User: The target is metal-sulfur cluster assembly factor: MGEEAKGEEAIRKAIMEALSSVKDPEFGVDIVNLGLIYGVDIDIATKKANIRITMTTPTCPFAGQILMDVQEKLEKIEELDEIHVELVWDPPWSADMMSEEAKTMLGAL

The starting binder is a nanobody, numbered sequentially along its chain: QVQLVESGGALVQPGGSLRLSCAASGFTRYNSLLRWYRQAPGKEREWVAGMISYLGVTSYEDSVKGRFTISRDDARNTVYLQMNSLKPEDTAVYYCNVRAKHSYWGQGTQVTVSS

A model of the two together, with the target as the first chain:
């Protein structure tokens, strides 16, 4: 395992842990288990990360709060110089994107 | 180097309005989480409002929603907090905060809401 791959793996783990601490106020479930994270792109050379995030609906009243919490928590990752959050809508989110744990918690199975 | 200077704090009557300004240098659209905090006497500093500069996405603490608006003017490198329907409990020193790789704070501006 190369040093760059180890570094990226550690950064990716830190990103996912931070994202798992962000809850959607409507569902009371973290945004990772809710299936809102569409991608995490890390550029080790420039120390930048791009996080592609969606919402359960385009009119979600909590979107600003969630995105602010995401930005704030990811800024604490010392290995990165810049965090960019990209709000994406394709594909549209659906309940099938939730983890099995989240579906069990919400009774959606 | 990011430098921040707040202004616009004043004594106002309940129900009044103020616009706070935060003149900033050195921040970019991609690197800035723009925030306002406040600290009342004897209390801890609390978050009031935030904006992700490159998205224009805003969020507000519940007690100020609908009354306060965060905004910015890129041409002037200035962040604003428009405060309407002010209440005595809004009395505090207001701080602007800009987050990039590092966190930068201004010295604060005093807002006093009293009859």
């Amino acid at each position: 395992m190369g040093e760059e791959a180890k570094g990226e793996e550690a950064i990716r783990k830190a990103i996912m842990e931070a994202l798992s601490s962000v809850k959607d106020p409507e569902f009371g479930v973290d945004i990772v288990n809710l299936g809102l994270i569409y991608g995490v792109d890390i550029d080790i050379a420039t120390k930048k990360a791009n996080i592609r995030i969606t919402m359960t609906t385009p009119t979600c009243p909590f979107a600003g709060q969630i995105l602010m919490d995401v930005q704030e928590k990811l800024e604490k990752i010392e290995e990165l110089d810049e965090i960019h959050v990209e709000l994406v809508w394709d594909p549209p989110w659906s309940a099938d994107m939730m983890s099995e744990e989240a579906k069990t918690m919400l009774g959606a199975l | 180097q990011v430098q921040l200077v707040e202004s616009g704090g004043a004594l106002v009557q309940p129900g009044g309005s103020l616009r706070l300004s935060c003149a900033a240098s050195g921040f970019t659209r991609y690197n800035s989480l723009l925030r306002w905090y406040r600290q009342a006497p004897g209390k801890e500093r609390e978050w009031v409002a935030g904006m992700i500069s490159y998205l224009g996405v805003t969020s507000y603490e519940d007690s100020v929603k609908g009354r306060f608006t965060i905004s910015r003017d890129d041409a002037r490198n200035t962040v604003y907090l428009q405060m309407n329907s002010l209440k005595p409990e809004d009395t505090a020193v207001y701080y602007c905060n800009v987050r990039a790789k590092h966190s930068y704070w201004g010295q604060g501006t005093q807002v006093t809401v009293s009859s």

Expert: All structures and effects on binding here are computed, not measured, and rest on how a structure prediction model rates the interface.

User: The first trial combines p.Tyr30Trp and p.Leu33Arg in the binder's CDR1 with p.Tyr54Phe in CDR2. Tyr30 rests on target Glu82, and Leu33 on target Met68, Gln71 and Glu72. Tyr54 lies against target Gln71, His84 and Val85, hydrogen bonding to Gln71 and the Val85 backbone. What happens?

Expert: The trio is predicted to impair binding severely, and no reliable pose emerges. Losing the Tyr54 hydroxyl or crowding a charge against target Met68 could be responsible, but the edits cannot be separated.

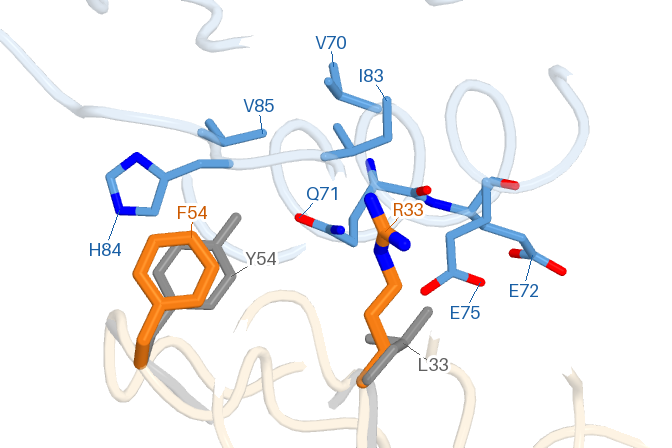
Edits p.Tyr54Phe and p.Leu33Arg laid onto the parent's pose near target Gln71, Glu72 and Val85, with old side chains gray, new ones orange and target residues blue. In every panel, a dashed line is a polar contact in that particular model; the text counts only contacts that most of the models share.

User: Binder Leu55, in CDR2, leans on Val85 in a target strand. How does p.Leu55Lys fare?

Expert: It scores far below the parent, still the starting design, and cannot be placed with confidence. A charged amine is probably a poor partner for a nonpolar valine.

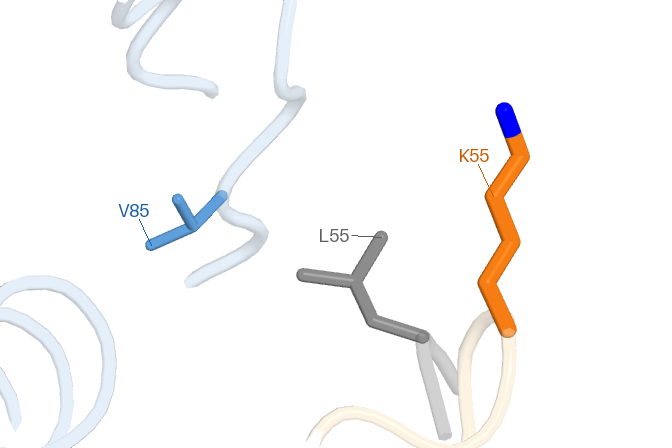
Edit p.Leu55Lys laid onto the parent's pose beside target Val85.

User: And p.Leu55His, at that same contact with target Val85?

Expert: It is predicted to be very damaging, with the pose again uncertain. Histidine is mostly uncharged, so polarity or shape may matter as well as charge.

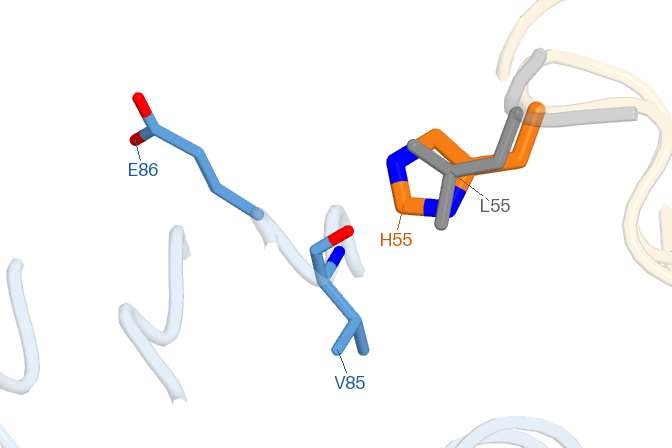
Edit p.Leu55His near target Val85 and Glu86.

User: Binder Ile52, also in CDR2, sits on the target's helical Leu67, Met68 and Gln71. What does p.Ile52Arg do?

Expert: The variant is far inferior by the score and has no dependable pose. A long, charged side chain likely fits badly on this largely hydrophobic patch.

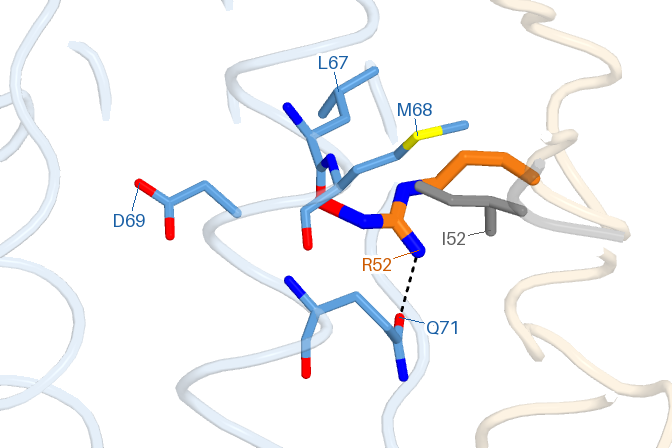
Edit p.Ile52Arg near target Leu67, Met68 and Gln71.

User: What about the opposite charge on that patch, p.Ile52Glu?

Expert: That is also predicted to impair binding greatly, leaving the placement unresolved. Since both charges fare poorly, the likely cost is burying a charge where nonpolar surfaces meet.

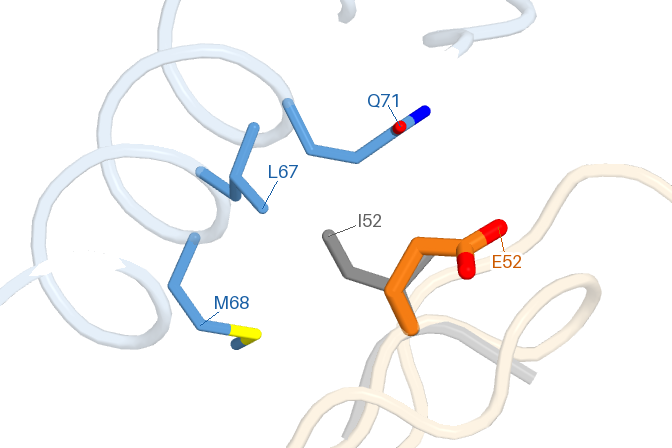
Edit p.Ile52Glu laid onto the parent's pose at target Leu67, Met68 and Gln71.

User: Next come p.Leu33Asn and p.Arg99Lys. Leu33 covers target Met68, Gln71 and Glu72, while Arg99, in CDR3, only grazes target Glu75 and Lys76.

Expert: The pair scores below the parent, without a trustworthy pose. Asparagine would give up hydrophobic contact with target Met68, though the lysine may contribute too.

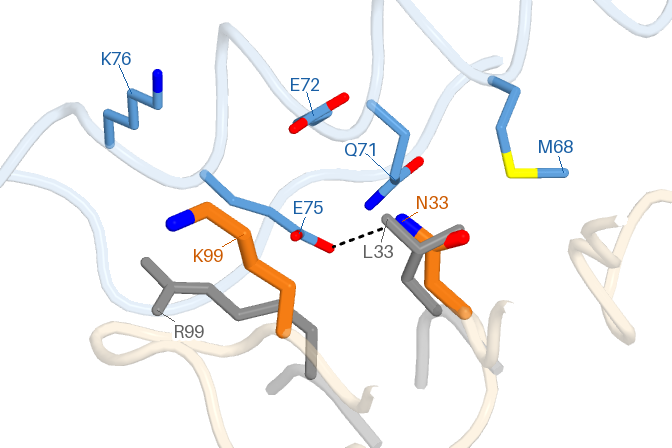
Edits p.Leu33Asn and p.Arg99Lys near target Met68, Glu72, Glu75 and Lys76.

User: Binder Arg35, in CDR1, forms a salt bridge with target Glu72, and Arg99 skims target Glu75 and Lys76. How do p.Arg35His and p.Arg99Leu do together?

Expert: They are predicted to improve binding, and this becomes the parent. His35 makes no stable contact, but Leu99 settles against target Glu72. Binder Lys101 trades its salt bridge with target Asp81 for a hydrogen bond to the target's Ile77 backbone. Leucine against the glutamate's carbon stem may help, although neither edit is tested alone.

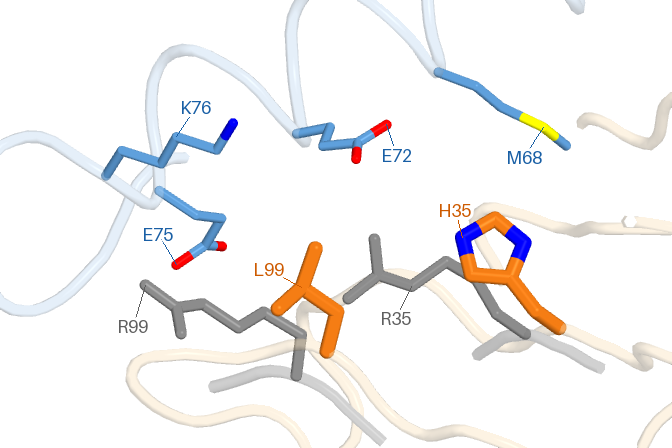
Edits p.Arg99Leu and p.Arg35His near target Met68, Glu72 and Glu75.

User: Now take p.Gly50Leu with p.Tyr54Asn, both in CDR2. Gly50 hardly reaches target Met68, and Tyr54 hydrogen bonds to target Gln71 and the Val85 backbone.

Expert: By the score this is much inferior, and no convincing pose is found. Asparagine probably lacks tyrosine's reach, and leucine may not fit in the space of a glycine.

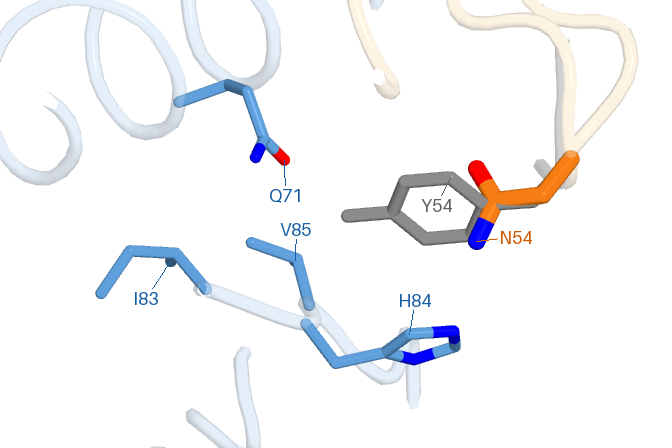
Edit p.Tyr54Asn laid onto the parent's pose near target Gln71, His84 and Val85.

User: In CDR1, Ser32 brushes target Glu75 and Leu33 lies on target Met68, Gln71 and Glu72. What comes of p.Ser32Lys with p.Leu33Phe?

Expert: The prediction is a large loss of binding, with no settled pose. Lysine could in principle pair with the glutamate, but both edits add bulk, which may crowd the target helix.

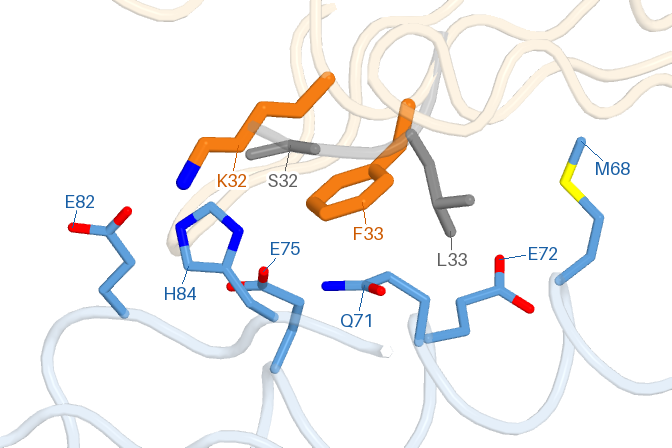
Edits p.Leu33Phe and p.Ser32Lys near target Met68, Gln71, Glu72 and Glu75.

User: Consider p.Leu55Val with p.Ala100Ile. Leu55 touches target Val85, and Ala100, in CDR3, has marginal contact with target Glu75.

Expert: This variant scores below the parent. Val55 has no lasting target contact, and Ile100 still only skims Glu75. Shortening residue 55 is a plausible cause, though not an isolated one.

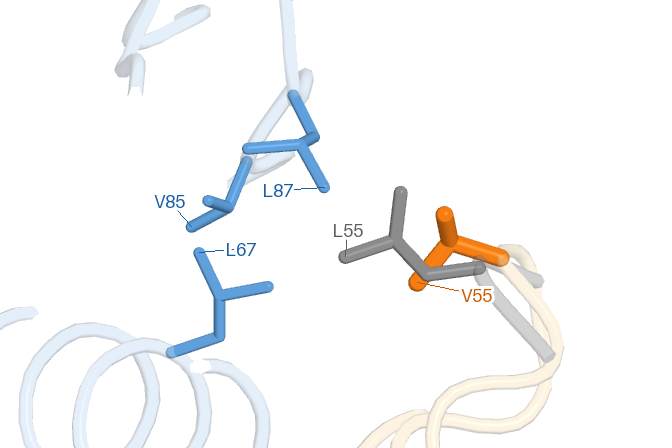
Edit p.Leu55Val near target Leu67, Val85 and Leu87.

User: What about p.Ala100Val alone, at that faint contact with target Glu75?

Expert: It is predicted to be advantageous and is carried forward. Val100 touches Glu75 just as lightly, so the contacts do not explain the gain.

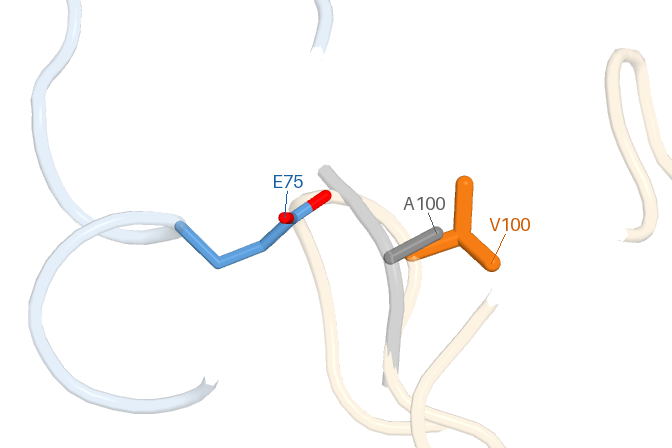
Edit p.Ala100Val beside target Glu75.

User: Binder Tyr54 still packs and hydrogen bonds between target Gln71, His84 and Val85. How does p.Tyr54Leu compare?

Expert: It falls far below the parent in score, and its pose is unreliable. This single edit suggests that tyrosine's ring, hydroxyl or both are important for spanning the target's helix and strand.

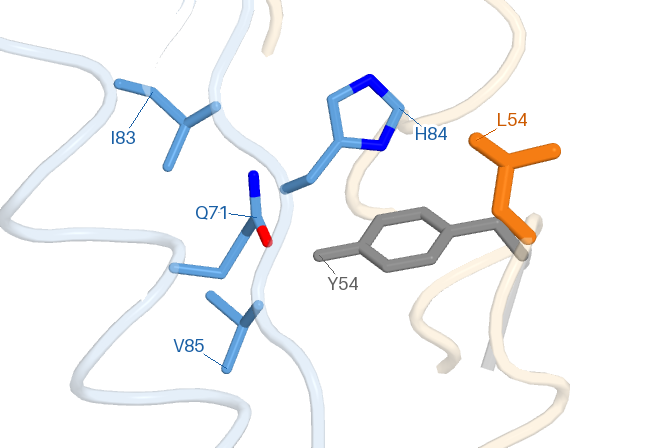
Edit p.Tyr54Leu near target Gln71, His84 and Val85.

User: Next are p.Met51Thr and p.Val57Ile in CDR2, plus p.Val100Pro. Met51 grazes target Met68, Val57 rests on target Gly64 and Leu67, and Val100 grazes target Glu75.

Expert: Together they are predicted to be highly damaging. Thr51 and Ile57 keep the old contacts and Pro100 now presses on target Glu75, while binder Ser59 slips off target Gly64. These small shifts hardly account for so large a drop.

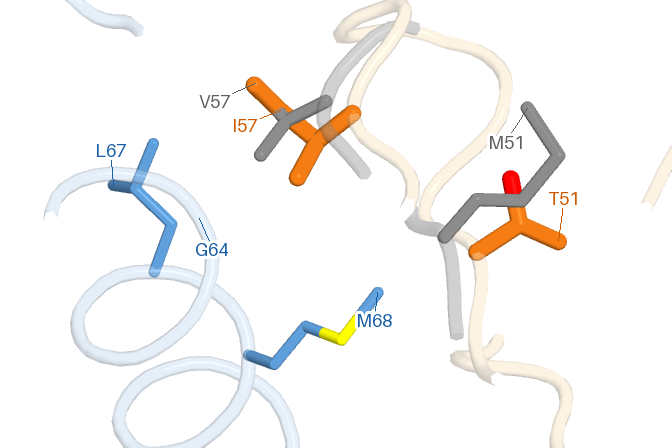
Edits p.Val57Ile and p.Met51Thr near target Gly64, Leu67 and Met68.

User: And p.Tyr54Met, replacing the tyrosine that bonds to target Gln71 and the Val85 backbone?

Expert: Predicted binding is sharply impaired, and the model cannot settle on a pose. Methionine has length but neither ring nor hydroxyl. Every replacement tried here lacks that hydroxyl, which suggests the hydrogen bonds matter.

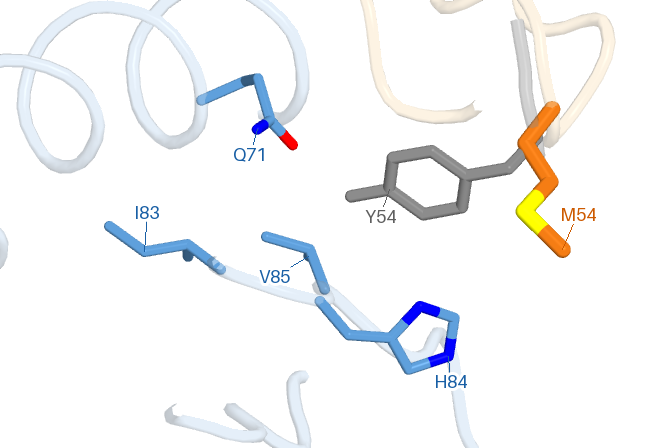
Edit p.Tyr54Met near target Gln71, His84 and Val85.

User: In the current parent, binder Ser32 has no consistent target contact. What does p.Ser32Pro do?

Expert: It is superior by the score and becomes the parent. Pro32 sits against target Gln71, and binder Tyr30 gains hydrogen bonds to target Gln71 and Glu75, also packing against the latter. Binder Ser59 loses its packing with target Gly64 and Met68. Proline restricts the backbone, so it may hold CDR1 in a shape that presents Tyr30 to the helix.

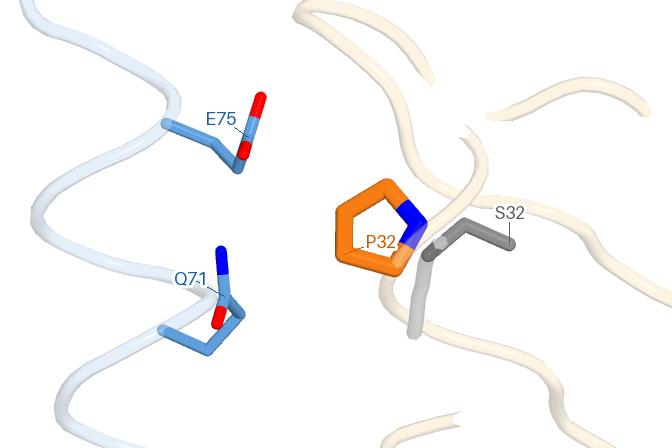
Edit p.Ser32Pro near target Gln71 and Glu75.

User: Then p.Leu33Lys with p.Ser59Thr? Leu33 contacts target Met68, Gln71 and Glu72, and Ser59, in CDR2, lightly touches target Gly64, Gln65 and Met68.

Expert: The pair scores well below the parent, a large drop. Lys33 keeps only target Gln71, forming no salt bridge with Glu72. Thr59 meets target Gly64, but binder Val57 leaves target Leu67. The lost hydrophobic packing is a likely cause.

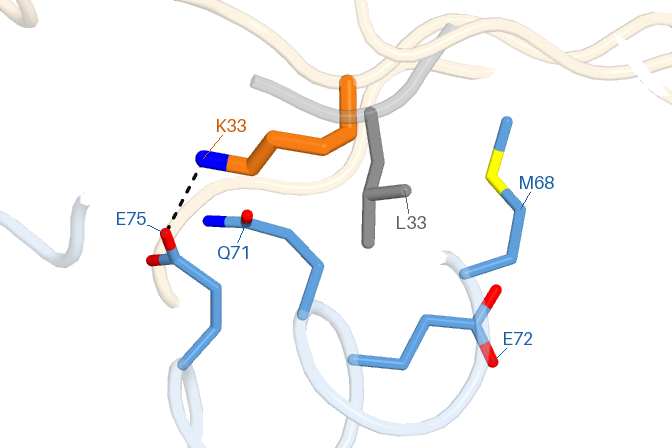
Edit p.Leu33Lys near target Met68, Gln71 and Glu72.

User: What of p.Leu33Pro, p.Ile52Leu and p.Leu55Met? Leu33 lies on target Met68, Gln71 and Glu72, Ile52 on target Leu67 and Met68, and Leu55 now just brushes target Val85.

Expert: The set is predicted to impair binding heavily, with no credible pose. All the new residues are nonpolar, so shape may be the issue. A second proline directly after Pro32 could distort CDR1, but no single edit can be blamed.

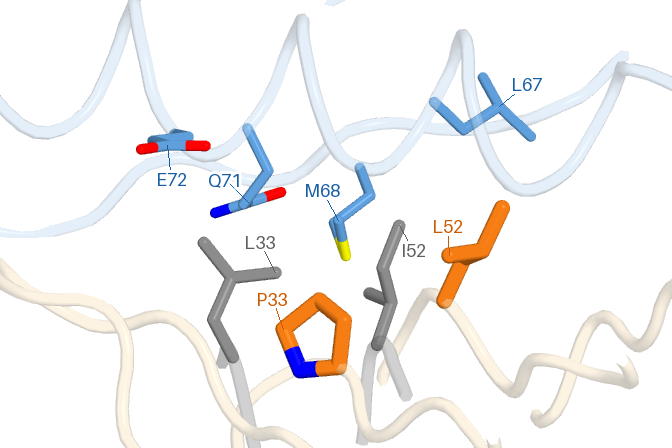
Edits p.Ile52Leu and p.Leu33Pro near target Leu67, Met68, Gln71 and Glu72.

User: Now p.His35Arg, p.Ile52Val and p.Ser103Asp. His35 grazes target Met68, Ile52 sits on target Leu67 and Met68, and Ser103, in CDR3, makes no stable contact.

Expert: This combination is predicted to improve binding and is kept. Arg35 restores the salt bridge with target Glu72 and lies against Met68. Val52 retains only target Met68, and Asp103 has no steady contact. Binder framework Trp47 now also meets target Met68, the binder's Lys101 backbone hydrogen bonds to target Glu75, and Leu33 loses target Gln71. The salt bridge and the packing around the methionine may explain the gain, but the edits share the credit.

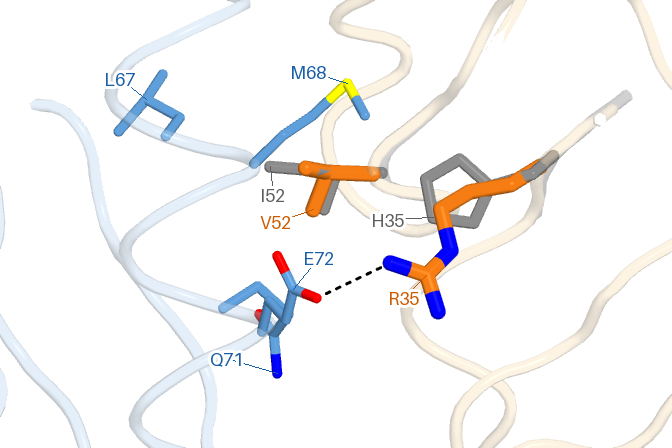
Edits p.Ile52Val and p.His35Arg near target Leu67, Met68, Gln71 and Glu72.

User: Which design is best overall?

Expert: The one from that last trial, which scores far above the start and has a confidently predicted interface. It carries p.Ser32Pro, p.Ile52Val, p.Arg99Leu, p.Ala100Val and p.Ser103Asp, with Arg35 back in place.

Its sequence is: QVQLVESGGALVQPGGSLRLSCAASGFTRYNPLLRWYRQAPGKEREWVAGMVSYLGVTSYEDSVKGRFTISRDDARNTVYLQMNSLKPEDTAVYYCNVLVKHDYWGQGTQVTVSS

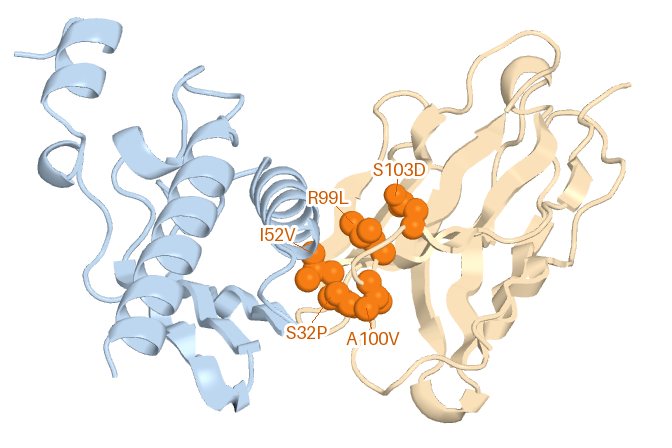
The whole final complex, with the target pale blue, the binder pale orange and side chains that differ from the start as orange spheres.

User: So what does this target want from a binder?

Expert: The predictions favor nonpolar cover on the target helix, with binder Leu33, Trp47 and a small branched residue at 52 around target Met68, and Val57 on target Gly64 and Leu67. They favor tyrosine at binder 54, linking target Gln71 to the Val85 backbone, with leucine beside it at 55.

Proline at binder 32 appears to help Tyr30 hydrogen bond to target Gln71 and Glu75. In the best design, Arg35 pairs with target Glu72, Leu99 rests on target Glu72 and Glu75, and Lys101 bonds to the target backbone at Glu75, Ile77 and Leu80. Valine is favored over alanine at binder 100, for no evident reason.

The predictions argue against charge at binder 52, lysine or histidine at 55, and replacing Tyr54. Every variant that replaces Leu33 also scores lower, though always alongside other edits.